The target is an ASCH domain-containing protein from Lactobacillaceae: MRMGLAHDQFLLVKQGSKTIEIRLNDEKRQQLKVGDTIVFEDTTTAQTQRRTVSALEKFTSFAELYHKYRGPQVGSAPTDSETKMVADTYQLYTVWQEASFGVLAIHLQPAF

The starting binder is an antibody Fv: VH: QVQLQESGPGLVKPSETLSLTCTVSGFSVSLYLYHWVRQAPGKGLEWLGVIFPGSNPDYNTPFTSRLTISVDTSKNQFSLKLSSVTAADTAVYYCARARASYFDHWGQGTLVTVSS VL: EIVLTQSPDFQSVTPKEKVTITCRASQSVSNTLHWYQQKPDQSPKLLIKHASTLESGIPSRFSGSGSGTDFTLTINSLEAEDAATYYCQQVYQDPVTFGQGTKLEIK

Predicted complex (target, then binder):
Amino acid sequence: MRMGLAHDQFLLVKQGSKTIEIRLNDEKRQQLKVGDTIVFEDTTTAQTQRRTVSALEKFTSFAELYHKYRGPQVGSAPTDSETKMVADTYQLYTVWQEASFGVLAIHLQPAF
Amino acid sequence: QVQLQESGPGLVKPSETLSLTCTVSGFSVSLYLYHWVRQAPGKGLEWLGVIFPGSNPDYNTPFTSRLTISVDTSKNQFSLKLSSVTAADTAVYYCARARASYFDHWGQGTLVTVSS
Amino acid sequence: EIVLTQSPDFQSVTPKEKVTITCRASQSVSNTLHWYQQKPDQSPKLLIKHASTLESGIPSRFSGSGSGTDFTLTINSLEAEDAATYYCQQVYQDPVTFGQGTKLEIK
């Protein structure tokens, strides 16, 4: 499965510090299975990298997810508060998308 | 113990602004979605809008030009202002907390009457 | 906007009877439908979340079922304190909407 990442998030995955990608559990993401390969594309440079899905974890809200996972592993600064991470996420996704689809934590490991 | 409490004037004159505050106690205001809902006497529930602290509010379409919802995290409060009120705005006003989509806690409600 | 139509509008009921209230959505809301109880002069209280999940502290005589467009709230053995107005709510699509309410009274 192919997914875009903003440049800063792409670099964090490449460095290995970001191990969890967060998406809506929309129709496309519902097709993911543990063991699948994701091809991430940097939306700025068009460079790609591969990761294997090691786990898929569903949440009803972004707040619930960020309560459990924070900092670099989710692509946030170590000093970011839970409230800031949730508020930033609502710049990308609406409350209605969250309510309709739910939230997916995609756990990543290196591709084989 | 989690509590939400509406406060504000119970009587507002036509054409003026209705202003209410919801005070939250027992936890920090910063981790939930906050909604305003109203109920005209003897009528059903009408959703007004939602806010998450640090984000822009989202308003029900008929109210977009008259409604302002805001949060003051330092006071554990969120607020509603409805401008240019008429008798049709007479209702019990509720604030509510949502964990995701469901409203798990409601204030007790405050009656606002719009009358000359 | 998604219209929620409840049935019946009103029902006079005898204690210990089984009561069924329906909620029909004008389009699919998946399972993002919640049920509230409102007693006279009180605020609404959450009963059922996500169509079928009982809220903590709510008696087990309450249950919910359905998905998509057709939903049901059931009170298996009615008690006198269950006299109230019941509302379904969808949060699937903007704006949030409620059903018109179902009022239960004790005979």

Binder residues are marked HC for the heavy chain or LC for the light chain, and numbering runs sequentially along each chain, without an antibody numbering scheme. Every structure and binding outcome here is a computed prediction, with no measurement behind it.

The site is mostly helical. At the start, HC F52 lies against target T83, V86, A87 and Y90, while HC L33 meets target Y90 and V95. Target W96 is surrounded by HC W47, V50 and D58 and by LC V91, D94 and V96, and HC A100 reaches a target loop at T60 and S61. Each candidate is made from and compared with the working design, meaning the best one so far.

L to H at HC position 33, together with D to W at LC position 94: good idea or bad idea for binding?

Prediction: Bad idea; computed binding drops sharply. Beforehand, HC L33 in CDR-H1 rests against target Y90 and V95, and LC D94 in CDR-L3 against target W96. Afterwards, the binder cannot be placed reliably, so there are no new contacts to read. Histidine may be too polar for that hydrophobic patch, or tryptophan too large for its place, but the pair does not tell us which. Neither mutation is kept.

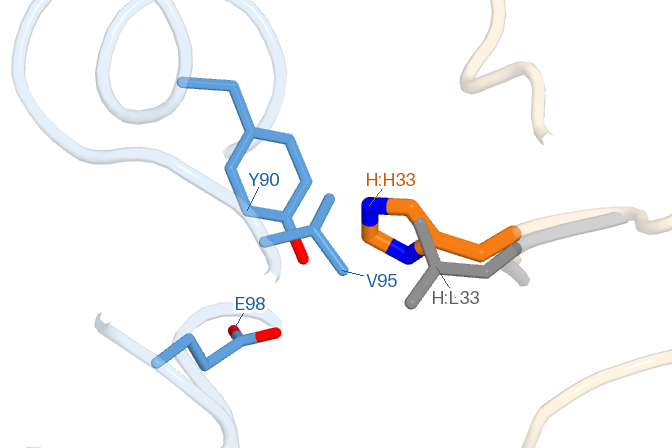
L to H at HC position 33 is overlaid on the starting pose, with the old side chain gray, the new one orange, and target Y90, V95 and E98 blue. Each close-up shows one of several predicted models, with close polar atoms joined by dashes; a bond that most other predictions lack is treated as absent in the text.

Assume we introduce S to I at HC position 55. Is binding predicted to drop?

Prediction: No, it is predicted to rise. Serine at this CDR-H2 position only grazes target A87 and Y90, whereas isoleucine settles against both. A methyl group and an aromatic ring offer a nonpolar surface, which the larger hydrocarbon side chain probably buries better. This candidate becomes the working design.

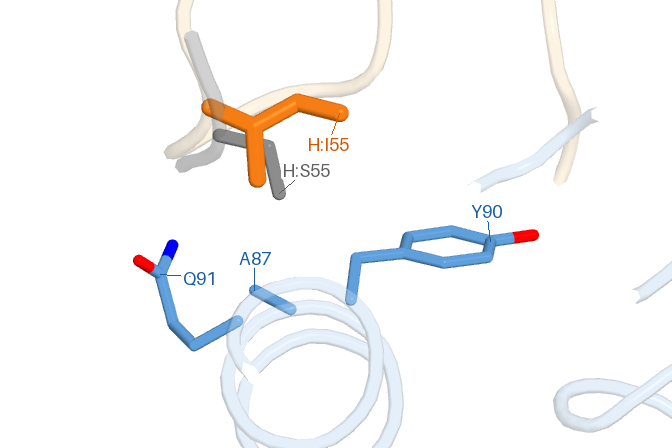
S to I at HC position 55 is shown with target A87, Y90 and Q91.

With D to P at LC position 94, does the binder hold the target more firmly?

Prediction: Yes, it is expected to hold much more firmly. Both residues lie against target W96, and HC D58 now adds close contact with that tryptophan too. Burying a carboxylate beside a largely nonpolar ring is costly, so removing the charge may be the benefit. Proline might also stiffen the loop, and this candidate alone cannot separate those ideas. The mutation carries forward.

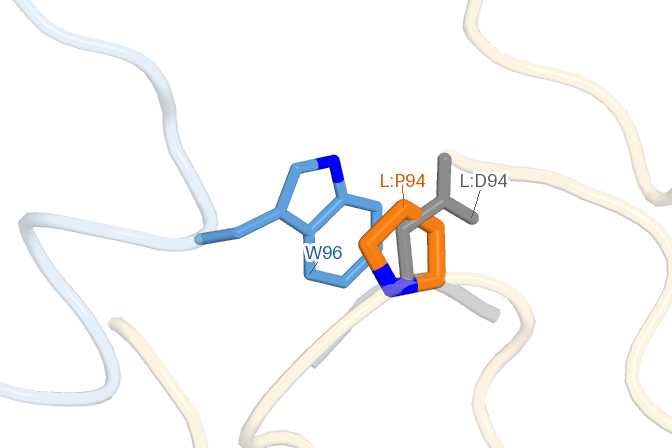
D to P at LC position 94 is shown beside target W96.

Would F to W at HC position 52, along with S to Y at HC position 101, make the binder better?

Prediction: Probably not; it looks far worse in the model. In the working design, HC F52 fits against target T83, V86, A87 and Y90, and HC S101 in CDR-H3 touches target A99. The candidate has no dependable bound structure. Both mutations enlarge residues already in contact, which suggests crowding, though neither can be blamed individually. We keep the working design.

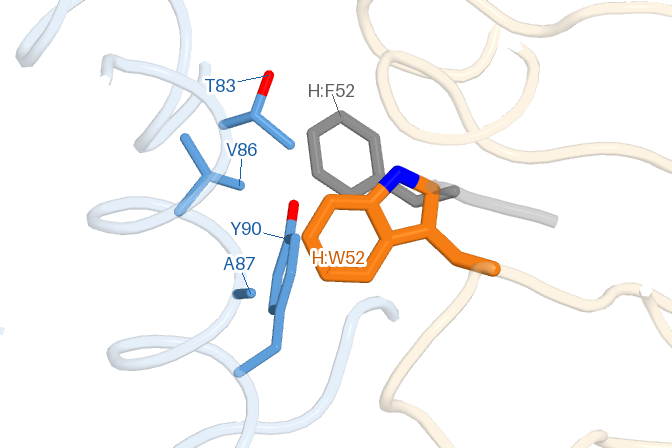
F to W at HC position 52 is shown with target T83, V86, A87 and Y90.

How about I to L at HC position 55: good idea or bad?

Prediction: Bad idea; predicted binding falls. Isoleucine covers target A87 and Y90, but leucine keeps only Y90. HC L33 also loses its contact with that tyrosine, although HC L31 picks up target E82. Since isoleucine and leucine are isomers, shape is the likely difference: branching near the backbone seems to suit this patch. Isoleucine stays.

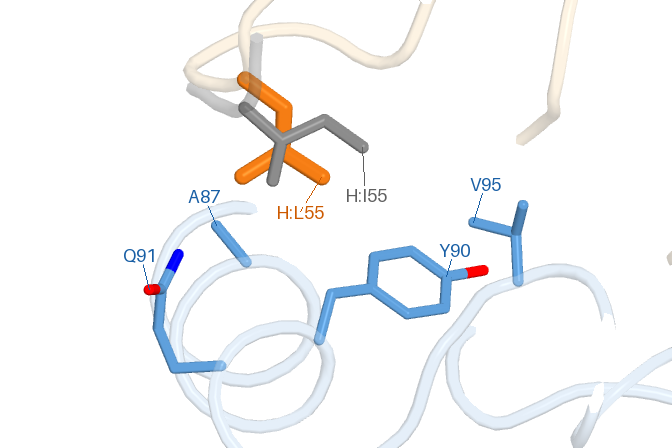
I to L at HC position 55 is shown with target A87, Y90, Q91 and V95.

Suppose we change T to L at LC position 32. Should we expect binding to drop?

Prediction: Yes, it is predicted to drop. Threonine in CDR-L1 touches target A99, and leucine reaches both A99 and S100. Meanwhile, LC Y92 loses its packing against target S100, and HC A100 loses target E98. The longer side chain appears to gain its contact by disturbing others, and it is not kept.

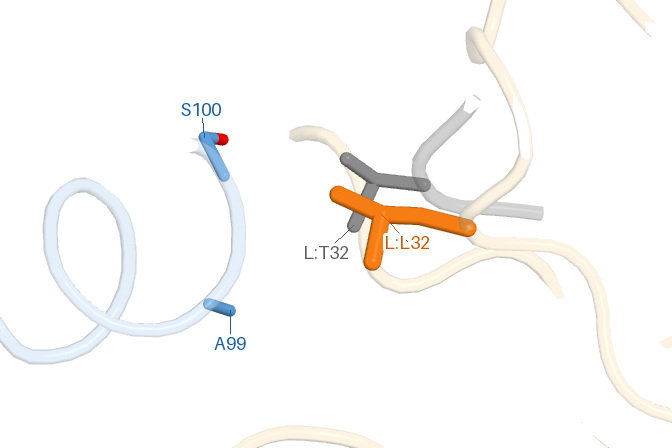
T to L at LC position 32 is shown beside target A99 and S100.

Given V to W at LC position 91, is the hold on the target any firmer?

Prediction: No, the modelled hold is far weaker. This CDR-L3 valine is one of the residues enclosing target W96, and with tryptophan in its place no trustworthy complex emerges. A plausible reading is that the new ring takes up room the target's own tryptophan needs. Valine remains.

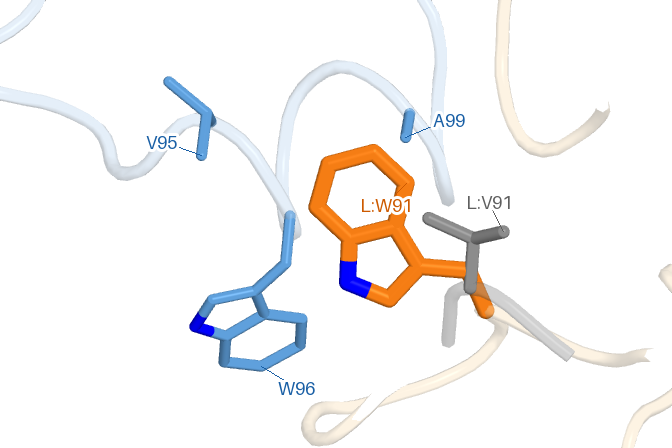
V to W at LC position 91 is shown with target V95, W96 and A99.

Would R to Y at HC position 99, combined with A to D at HC position 100, improve the binder?

Prediction: Probably not; computed binding looks much worse. In CDR-H3 of the working design, HC R99 forms a salt bridge with target E64, and HC A100 sits against target T60 and E98. The candidate's placement is too uncertain to give contacts. Removing a positive charge and adding a negative one near two glutamates could well be unfavorable, but we cannot apportion the loss. Both mutations are dropped.

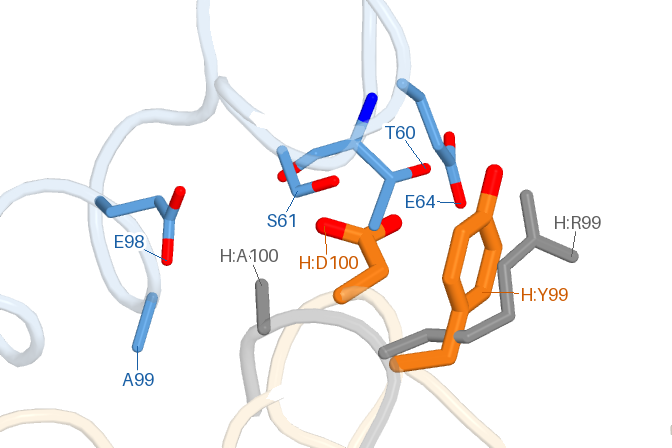
R to Y at HC position 99 and A to D at HC position 100 are overlaid on the earlier pose, with target T60, S61, E64, E98 and A99.

T to V at LC position 32: a good or a bad idea for binding?

Prediction: Neither, really; modelled binding holds steady. Valine touches target A99 just as threonine does, and HC L31 gains a contact with target E82. Valine has nearly threonine's shape without the hydroxyl. Set beside the leucine result, this suggests that compactness matters more here than polarity. The working design keeps threonine.

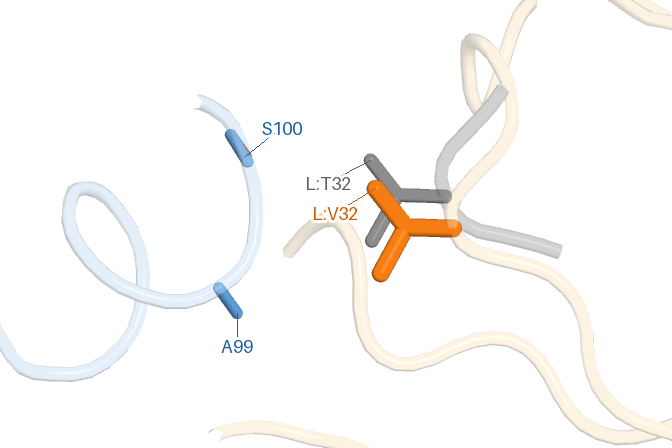
T to V at LC position 32 is shown beside target A99 and S100.

Assume A to G at HC position 100. Does predicted binding fall?

Prediction: Yes, it is expected to fall. Alanine nestles against target T60 and E98, while glycine only brushes those two and S61. The methyl group probably fills useful space, and glycine may also loosen the loop. Alanine is retained.

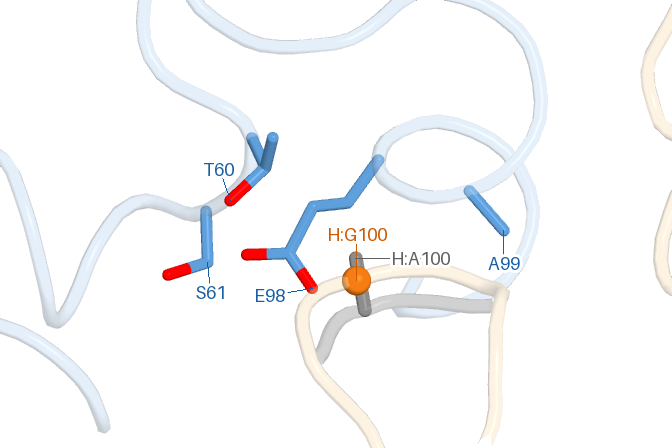
A to G at HC position 100 is shown with target T60, S61, E98 and A99.

If the binder carries F to Y at HC position 52 and Y to H at LC position 92, does it hold on more firmly?

Prediction: Yes, far more firmly in the model. HC Y52 keeps the contacts with target T83, V86 and Y90 but gives up A87. In CDR-L3, LC H92 preserves the backbone hydrogen bond to target S100 and replaces tyrosine's packing with a second hydrogen bond to that serine. Elsewhere, HC S30 gains a hydrogen bond to target E82, and HC L31 gains contacts with target A63 and E64.

Better polar pairing and a small resettling of CDR-H1 may both contribute, but neither mutation can take the credit alone. Both enter the working design.

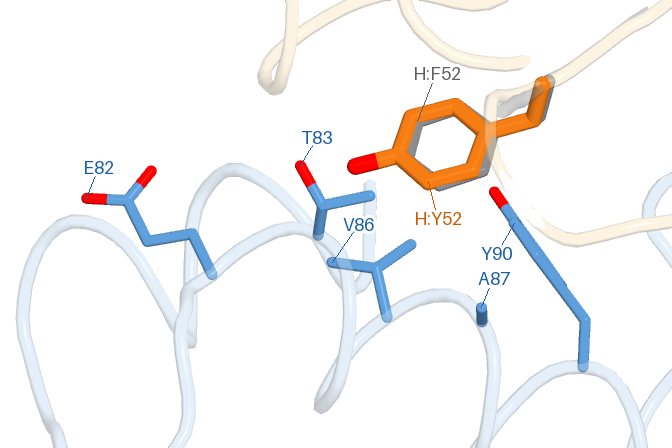
F to Y at HC position 52 is shown with target E82, T83, V86, A87 and Y90.

Would L to F at HC position 33, plus V to F at LC position 91, make a better binder?

Prediction: Probably not; it is computed to be far worse. HC F33 meets target Y90 and V95 as leucine does, and LC F91 extends valine's contact with target W96 to V95 and A99. However, HC V50 loses target W96, HC Y52 loses target Y90, and HC L31 loses target A63. One or both rings may be wedging the surfaces apart, so neither is kept.

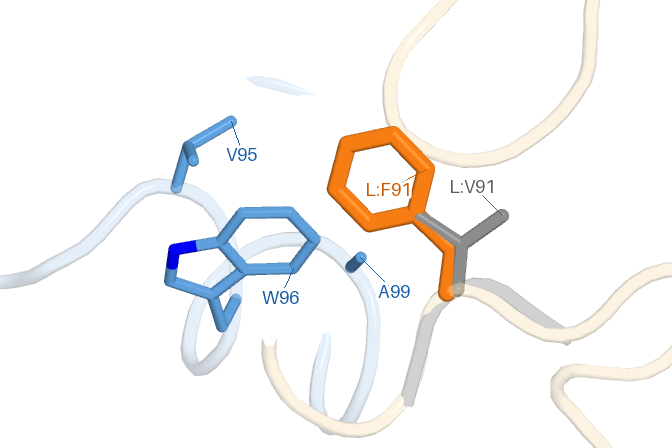
V to F at LC position 91 is shown with target V95, W96 and A99.

What about P to S at LC position 94: good idea or bad?

Prediction: Neither; predicted binding is about the same. Serine lies against target W96, as proline does. If proline's rigidity were essential we would expect a loss, so the earlier gain more likely comes from removing aspartate. The working design keeps proline.

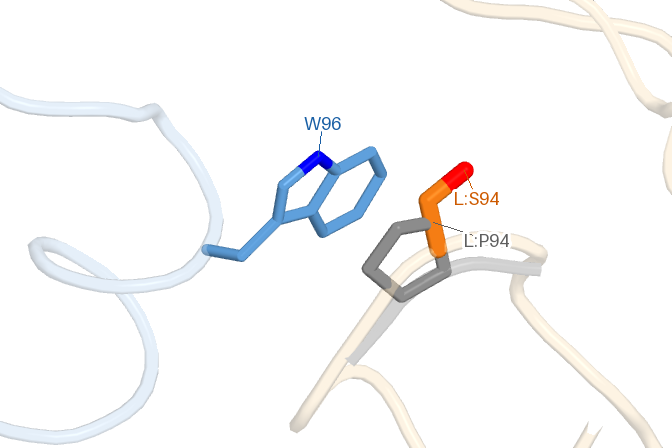
P to S at LC position 94 is shown beside target W96.

Suppose we introduce Q to V at LC position 93. Is binding expected to weaken?

Prediction: No, it is predicted to stay roughly level. This CDR-L3 glutamine only skims target W96, and valine makes no consistent contact with the target. There seems to be little interaction here to lose. The mutation is not carried forward.

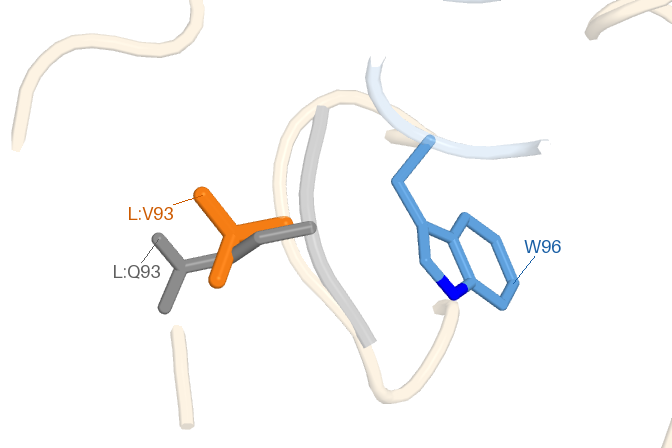
Q to V at LC position 93 is shown with target W96.

With P to N at LC position 94, does the binder grip more firmly?

Prediction: No, it is modelled to grip about as firmly as before. Asparagine maintains proline's contact with target W96. It resembles aspartate in size and shape but is neutral, which strengthens the inference that charge is the trouble with aspartate here. Proline again stays.

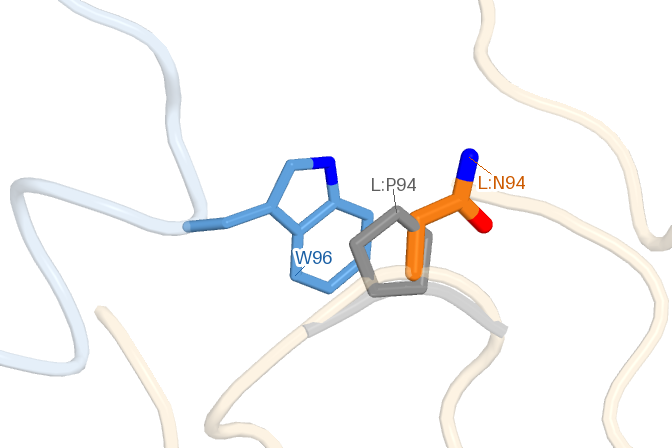
P to N at LC position 94 is shown beside target W96.

Would S to A at HC position 30 make the binder better?

Prediction: Probably not; computed binding looks essentially unchanged. Serine in CDR-H1 forms a hydrogen bond with target E82, while alanine makes only glancing contact with target A63, E82 and T83. The lost bond apparently counts for little, perhaps because water can satisfy the glutamate equally well. Serine remains.

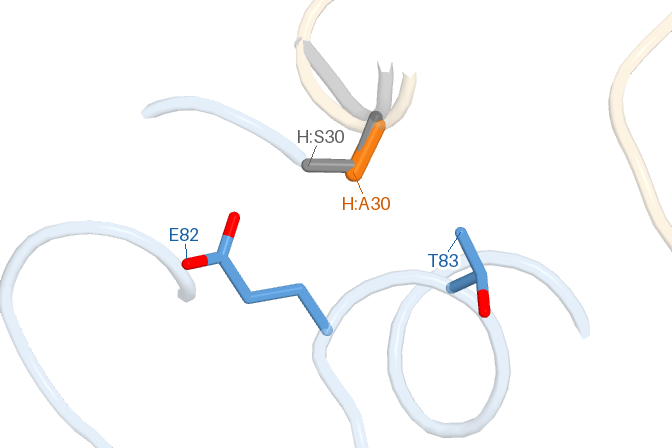
S to A at HC position 30 is shown with target E82 and T83.

R to Q at HC position 99: good idea or bad idea for binding?

Prediction: Neither, really; expected binding holds steady. Both side chains lie against target T60 and E64. Glutamine replaces the salt bridge to E64 with a hydrogen bond, and HC L31 loses its contact with that glutamate. A neutral hydrogen-bond donor seems sufficient, so lost positive charge alone is unlikely to explain the earlier CDR-H3 pair. Arginine stays.

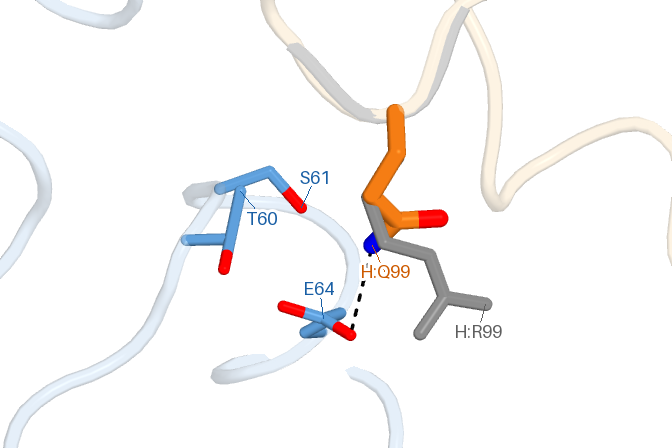
R to Q at HC position 99 is shown with target T60, S61 and E64.

The best design overall carries F to Y at HC position 52, S to I at HC position 55, Y to H at LC position 92 and D to P at LC position 94. It is predicted to bind far better than the start, and its interface is modelled with confidence.

Its sequence is: VH: QVQLQESGPGLVKPSETLSLTCTVSGFSVSLYLYHWVRQAPGKGLEWLGVIYPGINPDYNTPFTSRLTISVDTSKNQFSLKLSSVTAADTAVYYCARARASYFDHWGQGTLVTVSS VL: EIVLTQSPDFQSVTPKEKVTITCRASQSVSNTLHWYQQKPDQSPKLLIKHASTLESGIPSRFSGSGSGTDFTLTINSLEAEDAATYYCQQVHQPPVTFGQGTKLEIK

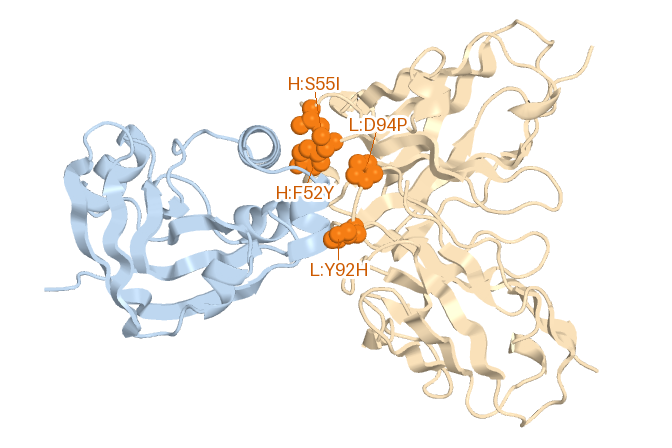
The whole final complex is shown with the target pale blue, the binder pale orange, and the side chains that differ from the start as orange spheres.

So what does this target want from a binder? The predictions favor a snug enclosure for target W96, built from HC W47, V50 and D58 and LC V91 and V96, with a small neutral residue at LC position 94, where proline, serine and asparagine all serve. Around target Y90, they favor leucine at HC position 33 and isoleucine, over serine or leucine, at HC position 55. Tyrosine at HC position 52 and histidine at LC position 92 are favored as a pair, one lying along the target helix and the other hydrogen-bonding to target S100.

They also favor alanine over glycine at HC position 100, a compact threonine or valine at LC position 32, and arginine or glutamine at HC position 99 facing target E64. HC position 30 and LC position 93 tolerate the mutations tried. What they discourage is aspartate at LC position 94 and extra bulk where the surfaces already meet, most clearly at LC positions 32 and 91. Negative charge near target E64 and E98 is also suspect, though that rests on a paired mutation.